# Binder design against the putative gamma-glutamylcyclotransferase PH0828

The target is the archaeal putative gamma-glutamylcyclotransferase PH0828.

Target sequence: MSYKEKSVRIAVYGTLRKGKPLHWYLKGAKFLGEDWIEGYQLYFEYLPYAVKGKGKLKVEVYEVDKETFERINEIEIGTGYRLVEVSTKFGKAFLWEWGSKPRGKRIKSGDFDEIR

Starting minibinder sequence: SNLTEAEYVARYEKMTAERLAGEIVLAYKSLIARGGPPSPTQRARARALARVVRKAVRAERTPAVDEAEDLLFMLERLVREKERQ

Backbone model:
Amino acid sequence: MSYKEKSVRIAVYGTLRKGKPLHWYLKGAKFLGEDWIEGYQLYFEYLPYAVKGKGKLKVEVYEVDKETFERINEIEIGTGYRLVEVSTKFGKAFLWEWGSKPRGKRIKSGDFDEIR
Amino acid sequence: SNLTEAEYVARYEKMTAERLAGEIVLAYKSLIARGGPPSPTQRARARALARVVRKAVRAERTPAVDEAEDLLFMLERLVREKERQ
Repeated sequence: MSYKEKSVRIAVYGTLRKGKPLHWYLKGAKFLGEDWIEGYQLYFEYLPYAVKGKGKLKVEVYEVDKETFERINEIEIGTGYRLVEVSTKFGKAFLWEWGSKPRGKRIKSGDFDEIR
Repeated sequence: SNLTEAEYVARYEKMTAERLAGEIVLAYKSLIARGGPPSPTQRARARALARVVRKAVRAERTPAVDEAEDLLFMLERLVREKERQ
């Protein structure tokens, strides 16, 4: 029996974060901690948009089961985000970056907690 | 899925305010994914969320209900913006 095959590490910066409207998708997930990753800029217009660029991004890192990962991935890909792998102080993790031109205003801090 | 407004209302009436906030964010994501004006089912979903959230506000204001109402205002703004396309 391989428990590693049932666990996926993700880094979330937006609506999936603690206290945000989609956080309930992470019910039962193992919270590993917070990190700052480099190489992203955060924008906001109704939704948060992380795009590659000079800057830093506040993330929360979780371990989720495969079912949870697939559910989140379906929603994010369908919206227009794309799945990438990033390095965190907890190891490599999947993240849903915005695949198009940034939308809205830049959140200079890189921390979505500034937004409700 | 092509649910009617009534079918959405029946679904949303069973939810907590916390879950409704999440459903409003999912409705945002659906609208962002689609170019042009909202589809009929997207309009039905938004109207259903508005009915259910406003009923919850009239019944009792809690922090979760207030959050759902704030998100509803943002969803309705996006719907109006897309109607003009």

All structures and outcomes here are computed predictions, untested by experiment.

## Helix 2 near target Trp24 and Leu22

The first variant combines Arg19 to Trp with Gly22 to Val in binder helix 2, and predicted binding is greatly reduced. In the starting design, Arg19 rests against target Trp24, while Gly22 grazes target Pro21, Leu22 and Trp24. The variant cannot be placed reliably, perhaps because the added bulk crowds a spot where the helix runs close to the target.

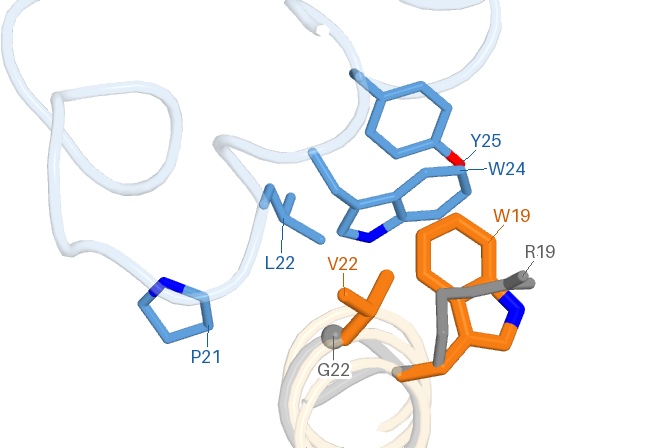
Arg19 to Trp and Gly22 to Val are overlaid on the earlier pose, with old side chains gray, new ones orange, and target Pro21, Leu22, Trp24 and Tyr25 blue. Only one of the repeated predictions is pictured each time, with dashes for its possible hydrogen bonds; the text follows the consensus of the predictions, so the two can differ.

Arg19 to Leu with Leu78 to Arg outperforms the starting design in silico. Leu19 keeps the contact with target Trp24, and its compact hydrocarbon side chain may suit the indole ring better than charged arginine does. In binder helix 4, Leu78 only brushes target Tyr46 and Arg78 finds no lasting partner. Neither substitution can be credited alone, and both are carried forward in the best design so far.

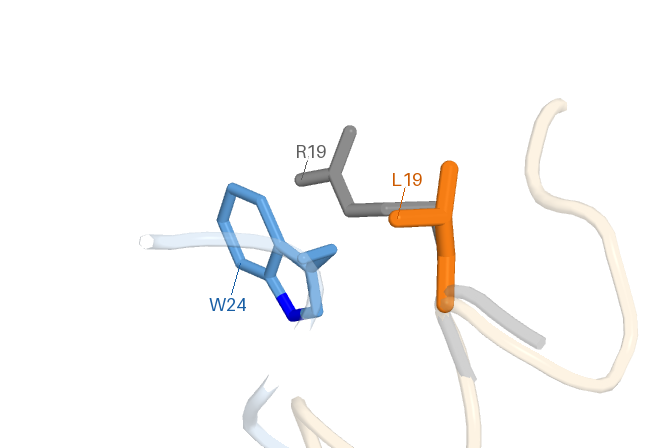
Arg19 to Leu is shown beside target Trp24.

With Leu26 to Tyr and Leu71 to Val, predicted binding is sharply reduced relative to the best design so far. Leu26 normally sits against target Leu22 and Ile75, and Leu71 against target Pro21. No dependable binding mode emerges. Tyrosine may be too large and polar for its aliphatic neighbors, or valine too short to reach the proline.

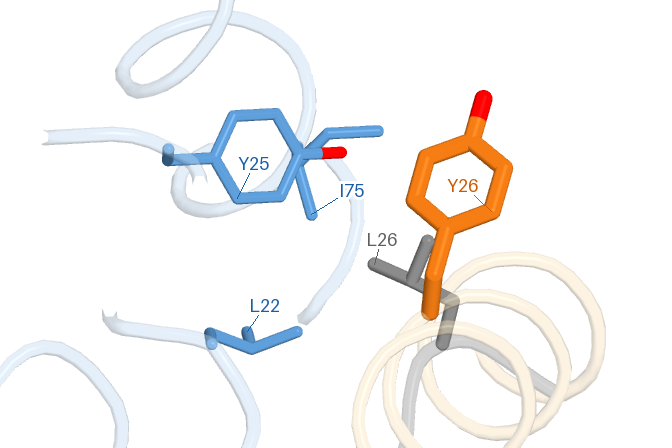
Leu26 to Tyr appears with target Leu22, Tyr25 and Ile75.

## Around target Glu76 and the Pro21 loop

Lys29 to Met with Ile32 to Arg is computed to be unfavorable. Lys29 lies along target Leu22, Leu47 and Thr79 and forms a salt bridge with Glu76. Met29 gives up that bridge and touches target Leu47, Ile75 and Thr79, while binder Leu26 gains target Tyr25. Arg32 retains isoleucine's contact with target Thr79 but also meets Arg103, so repulsion between positive charges may contribute.

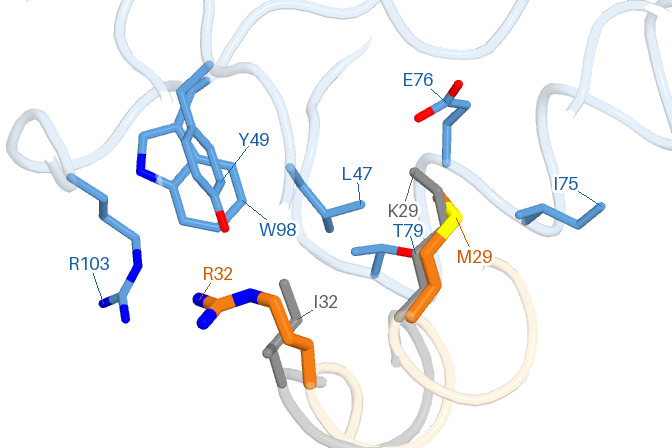
Lys29 to Met and Ile32 to Arg are shown with target Leu47, Ile75, Glu76, Thr79 and Arg103.

A variant carrying Glu18 to Leu and Glu81 to Pro underperforms badly in silico. Glu18 only skims target Pro21, as Glu81 does target Tyr46, so these contacts do not explain why the variant lacks a reliable placement. Proline, having no backbone amide hydrogen, may disturb the end of helix 4.

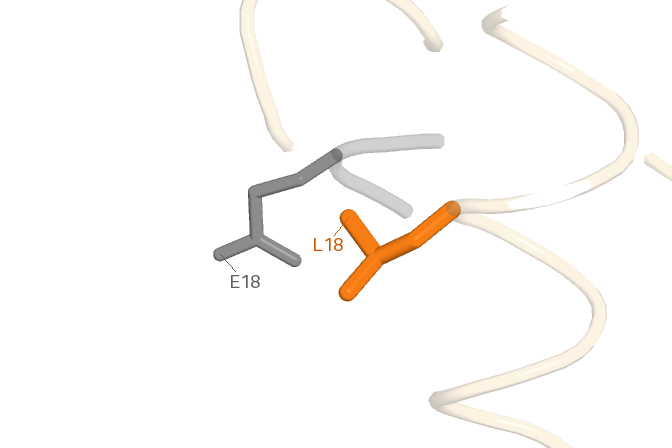
Glu18 to Leu is overlaid on the earlier pose, with no target residue near enough to draw.

Gly22 to Ser with Asp70 to Leu reduces predicted binding. Where glycine makes only glancing contact, Ser22 leans on target Trp24 and hydrogen bonds to it. Leu70, however, loses the salt bridge from Asp70 to target Arg116 and gains nothing steady. That loss may outweigh the new hydrogen bond, though serine could carry its own cost.

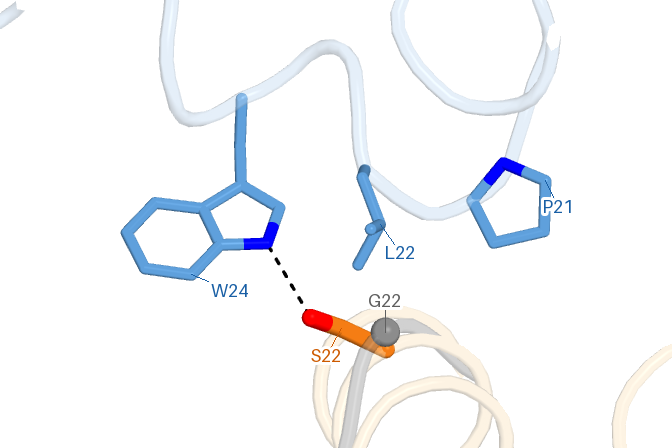
Gly22 to Ser is drawn with target Pro21, Leu22 and Trp24.

Pairing Lys29 to Asn with Asp70 to Gln is computed to be highly unfavorable, and the binder's position becomes uncertain. Neutral amides cannot reproduce the salt bridges to target Glu76 and Arg116. Asparagine also lacks the long hydrocarbon stem that lysine lays against target Leu22 and Leu47, which may matter as well.

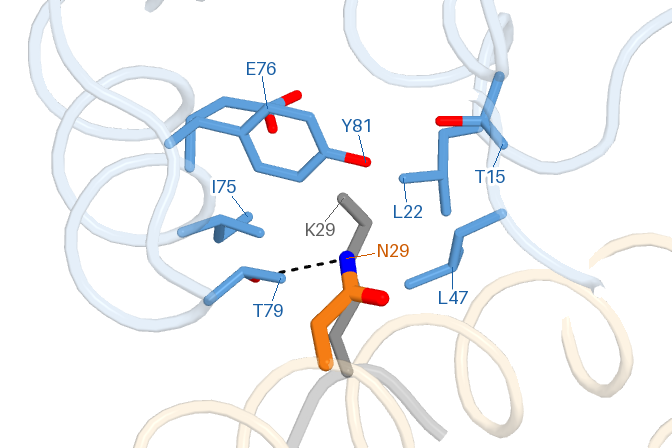
Lys29 to Asn appears among target Leu22, Leu47, Ile75, Glu76 and Thr79.

Predicted binding is greatly reduced by Ala21 to Met with Lys29 to Thr. Ala21 has only a marginal contact with target Pro21 to lose, whereas Lys29 supplies both packing and the bridge to target Glu76. Short, beta-branched threonine probably cannot reach those partners and is less suited to a helix, but there is no trustworthy complex to confirm this.

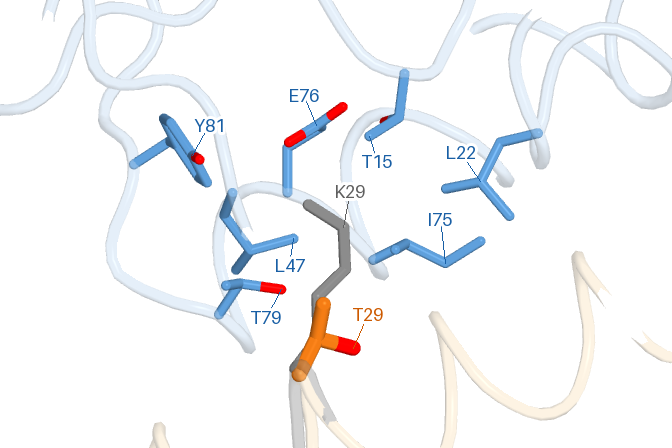
Lys29 to Thr is shown near target Leu22, Leu47, Ile75, Glu76 and Thr79.

## The surface across target Leu22, Leu47 and Ile75

Ala21 to Ser with Leu26 to Phe underperforms in silico by a wide margin. Ser21, like alanine, merely grazes target Pro21. Phe26 keeps leucine's contact with target Ile75 but loses Leu22. Together with the tyrosine variant, this suggests that a rigid aromatic ring fits here less well than leucine.

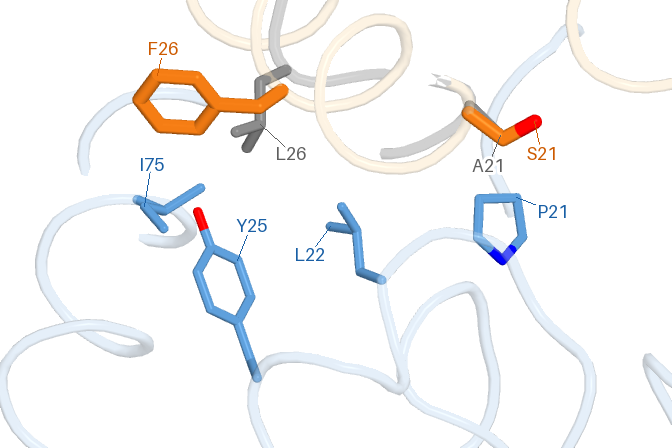
Leu26 to Phe and Ala21 to Ser appear with target Pro21, Leu22, Tyr25 and Ile75.

Combining Ala21 to Trp with Lys29 to Ala is computed to be strongly unfavorable. Trp21 makes fuller contact with target Pro21, but Ala29 retains only target Thr79, losing Leu22, Leu47 and the Glu76 bridge. Extra packing on the proline apparently does not compensate for the space left at binder position 29.

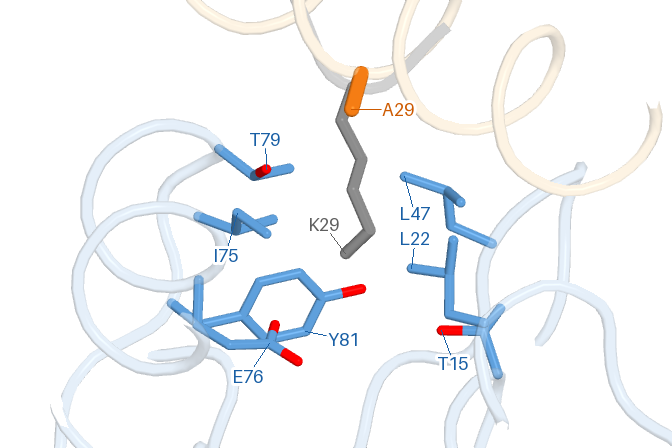
Lys29 to Ala is drawn among target Leu22, Leu47, Ile75, Glu76 and Thr79.

For Leu19 to Phe with Val25 to Met, predicted binding is greatly reduced. Phe19 stays on target Trp24, and Met25 extends valine's contacts with target Pro21 and Leu22 to include Thr15 and Leu47. Meanwhile, binder Ile32 trades target Thr79 for Leu47. The larger side chains may shift the helix, so broader contact need not mean a better fit.

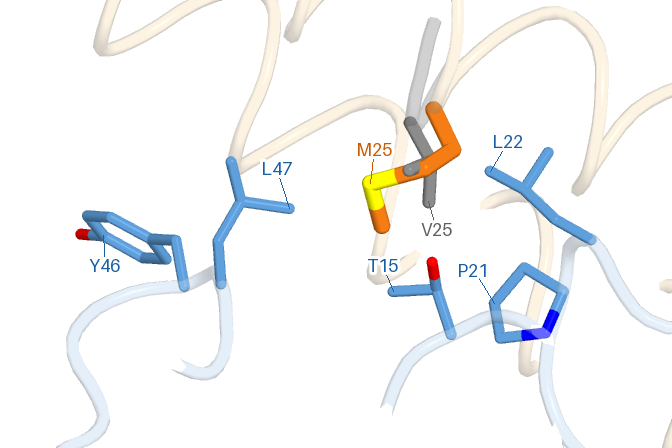
Val25 to Met is shown with target Thr15, Pro21, Leu22, Tyr46 and Leu47.

Val25 to Met with Lys29 to Leu severely underperforms in silico and yields no credible placement. The variant replaces the compact valine against target Pro21 and Leu22 and removes the charge paired with target Glu76. Since both Met25 variants fare poorly, crowding at that position is a plausible cause.

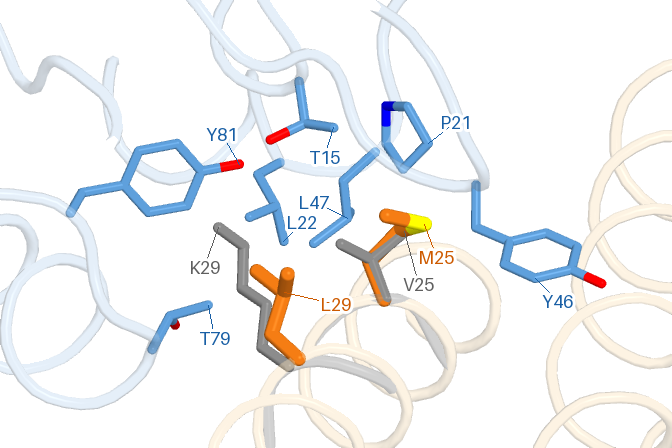
Lys29 to Leu and Val25 to Met are overlaid on the earlier pose near target Pro21, Leu22, Leu47 and Thr79.

## Target Tyr46, Leu47 and the flanking patches

With Tyr28 to Met and Lys29 to Met, predicted binding is improved, and both substitutions join the best design so far. Met28 preserves tyrosine's contacts with target Tyr46 and Leu47. Met29 keeps target Leu47 and Thr79, exchanging Leu22 and the Glu76 bridge for Ile75. Binder Ile32 now also reaches target Leu47 and Arg103, and binder Arg78 settles against target Tyr46.

The flexible, nonpolar methionines may let both helices seat more closely, and the salt bridge is evidently dispensable here. Because Met29 also occurs in the unfavorable Arg32 variant, the accompanying substitution appears to matter.

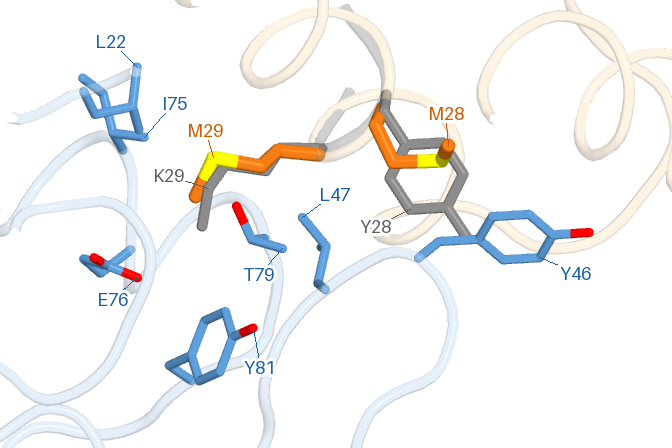
Lys29 to Met and Tyr28 to Met appear with target Tyr46, Leu47, Ile75, Glu76 and Thr79.

Met28 to Ile with Met74 to Val underperforms the new best design in silico. Ile28 holds target Leu47 but loses Tyr46, while Val74 holds target Tyr46 but loses Phe44. The shorter, beta-branched side chains seem unable to match methionine's reach across these aromatic rings.

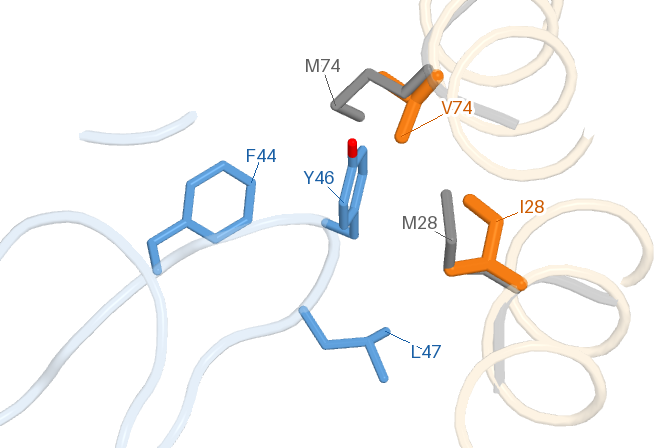
Met28 to Ile and Met74 to Val are drawn with target Phe44, Tyr46 and Leu47.

Leu19 to Glu with Gly22 to Met is computed to be very unfavorable, leaving no well-defined complex. Glutamate puts a charge where leucine covers target Trp24, and methionine adds bulk where glycine lies close to target Pro21, Leu22 and Trp24. Either could disrupt this end of the interface.

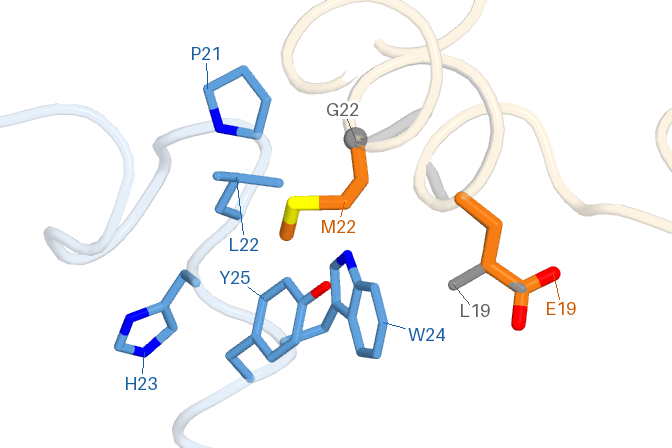
Gly22 to Met and Leu19 to Glu are overlaid on the earlier pose beside target Pro21, Leu22, His23, Trp24 and Tyr25.

Met28 to Lys with Arg78 to Ala sharply reduces predicted binding, and no reliable arrangement is found. Lysine brings a charge to methionine's place against target Tyr46 and Leu47. Alanine removes a positive charge near target Arg103, but also the side chain resting on target Tyr46. Any electrostatic relief is probably outweighed by poorer packing.

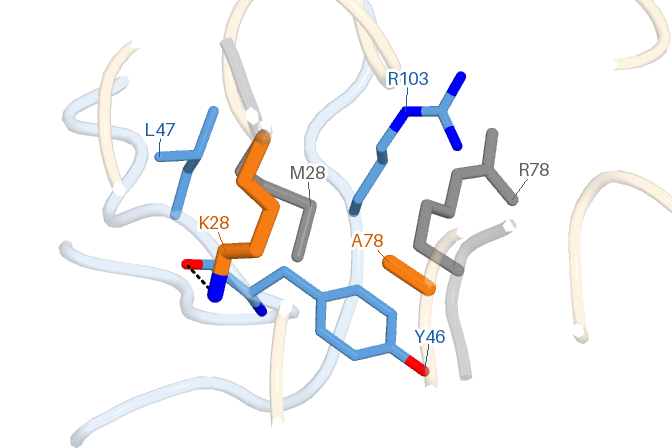
Met28 to Lys and Arg78 to Ala are shown with target Tyr46, Leu47 and Arg103.

Met29 to Leu with Leu71 to Trp leaves predicted binding essentially unchanged, and neither substitution is kept. Leu29 retains target Leu47 and Thr79 but loses Ile75. Trp71 keeps leucine's contact with target Pro21 and spreads onto Thr15, Phe44, Phe112 and Arg116. A gain may offset a loss, or both changes may be nearly neutral.

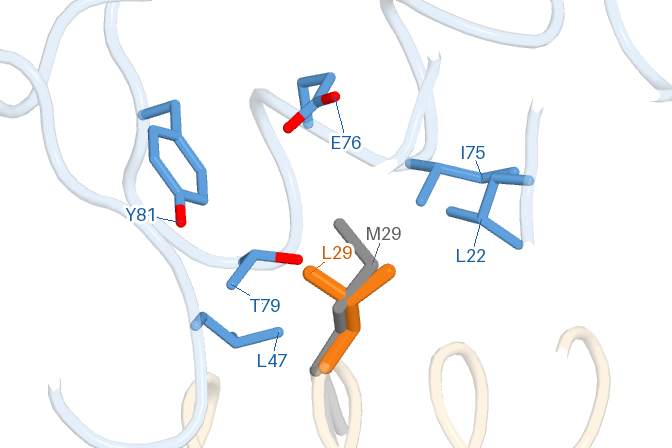
Met29 to Leu appears among target Leu22, Leu47, Ile75, Glu76 and Thr79.

## The whole interface

The best design overall carries Arg19 to Leu, Tyr28 to Met, Lys29 to Met and Leu78 to Arg. It far outperforms the starting design in silico, and its interface is modelled with confidence.

Final sequence: SNLTEAEYVARYEKMTAELLAGEIVLAMMSLIARGGPPSPTQRARARALARVVRKAVRAERTPAVDEAEDLLFMLERRVREKERQ

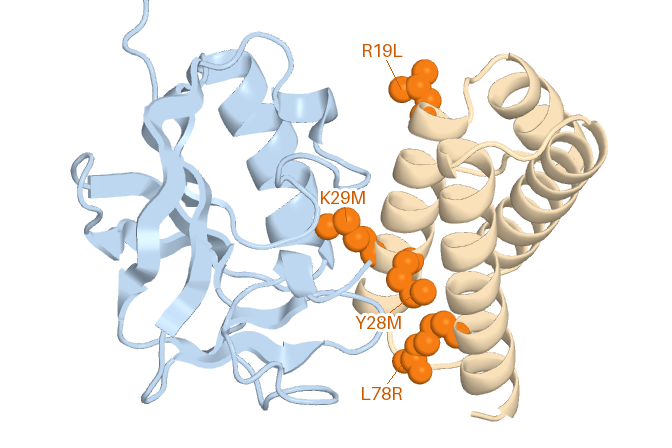
The final complex shows the target in pale blue and the binder in pale orange, with side chains that differ from the start as orange spheres.

The predictions favor a largely nonpolar face on binder helix 2, although the paired substitutions make each position's preference an inference. Leu19 covers target Trp24, Gly22 leaves room beside it, and compact Val25 fits against target Thr15, Pro21 and Leu22. Aliphatic Leu26 spans target Leu22 and Ile75. Long, flexible Met28 and Met29 together reach target Tyr46, Leu47, Ile75 and Thr79, while uncharged Ile32 lies by target Thr79 and Arg103.

On helix 4, they favor leucine or possibly a larger hydrophobic residue at position 71 against target Pro21, and methionine at 74 across target Phe44 and Tyr46. Binder Arg77, Arg78 and Glu81 surround that tyrosine, with Arg77 and Glu81 hydrogen bonding to it. Binder Asp70 may be worth keeping, although its bridge to target Arg116 is not among the final contacts.

The predictions disfavor variants with bulk at binder positions 22 or 25, aromatic rings at 26, short side chains at 29, or beta-branched replacements at 28 and 74. They also weigh against charge at 19, 28 or 32, and against proline in helix 4.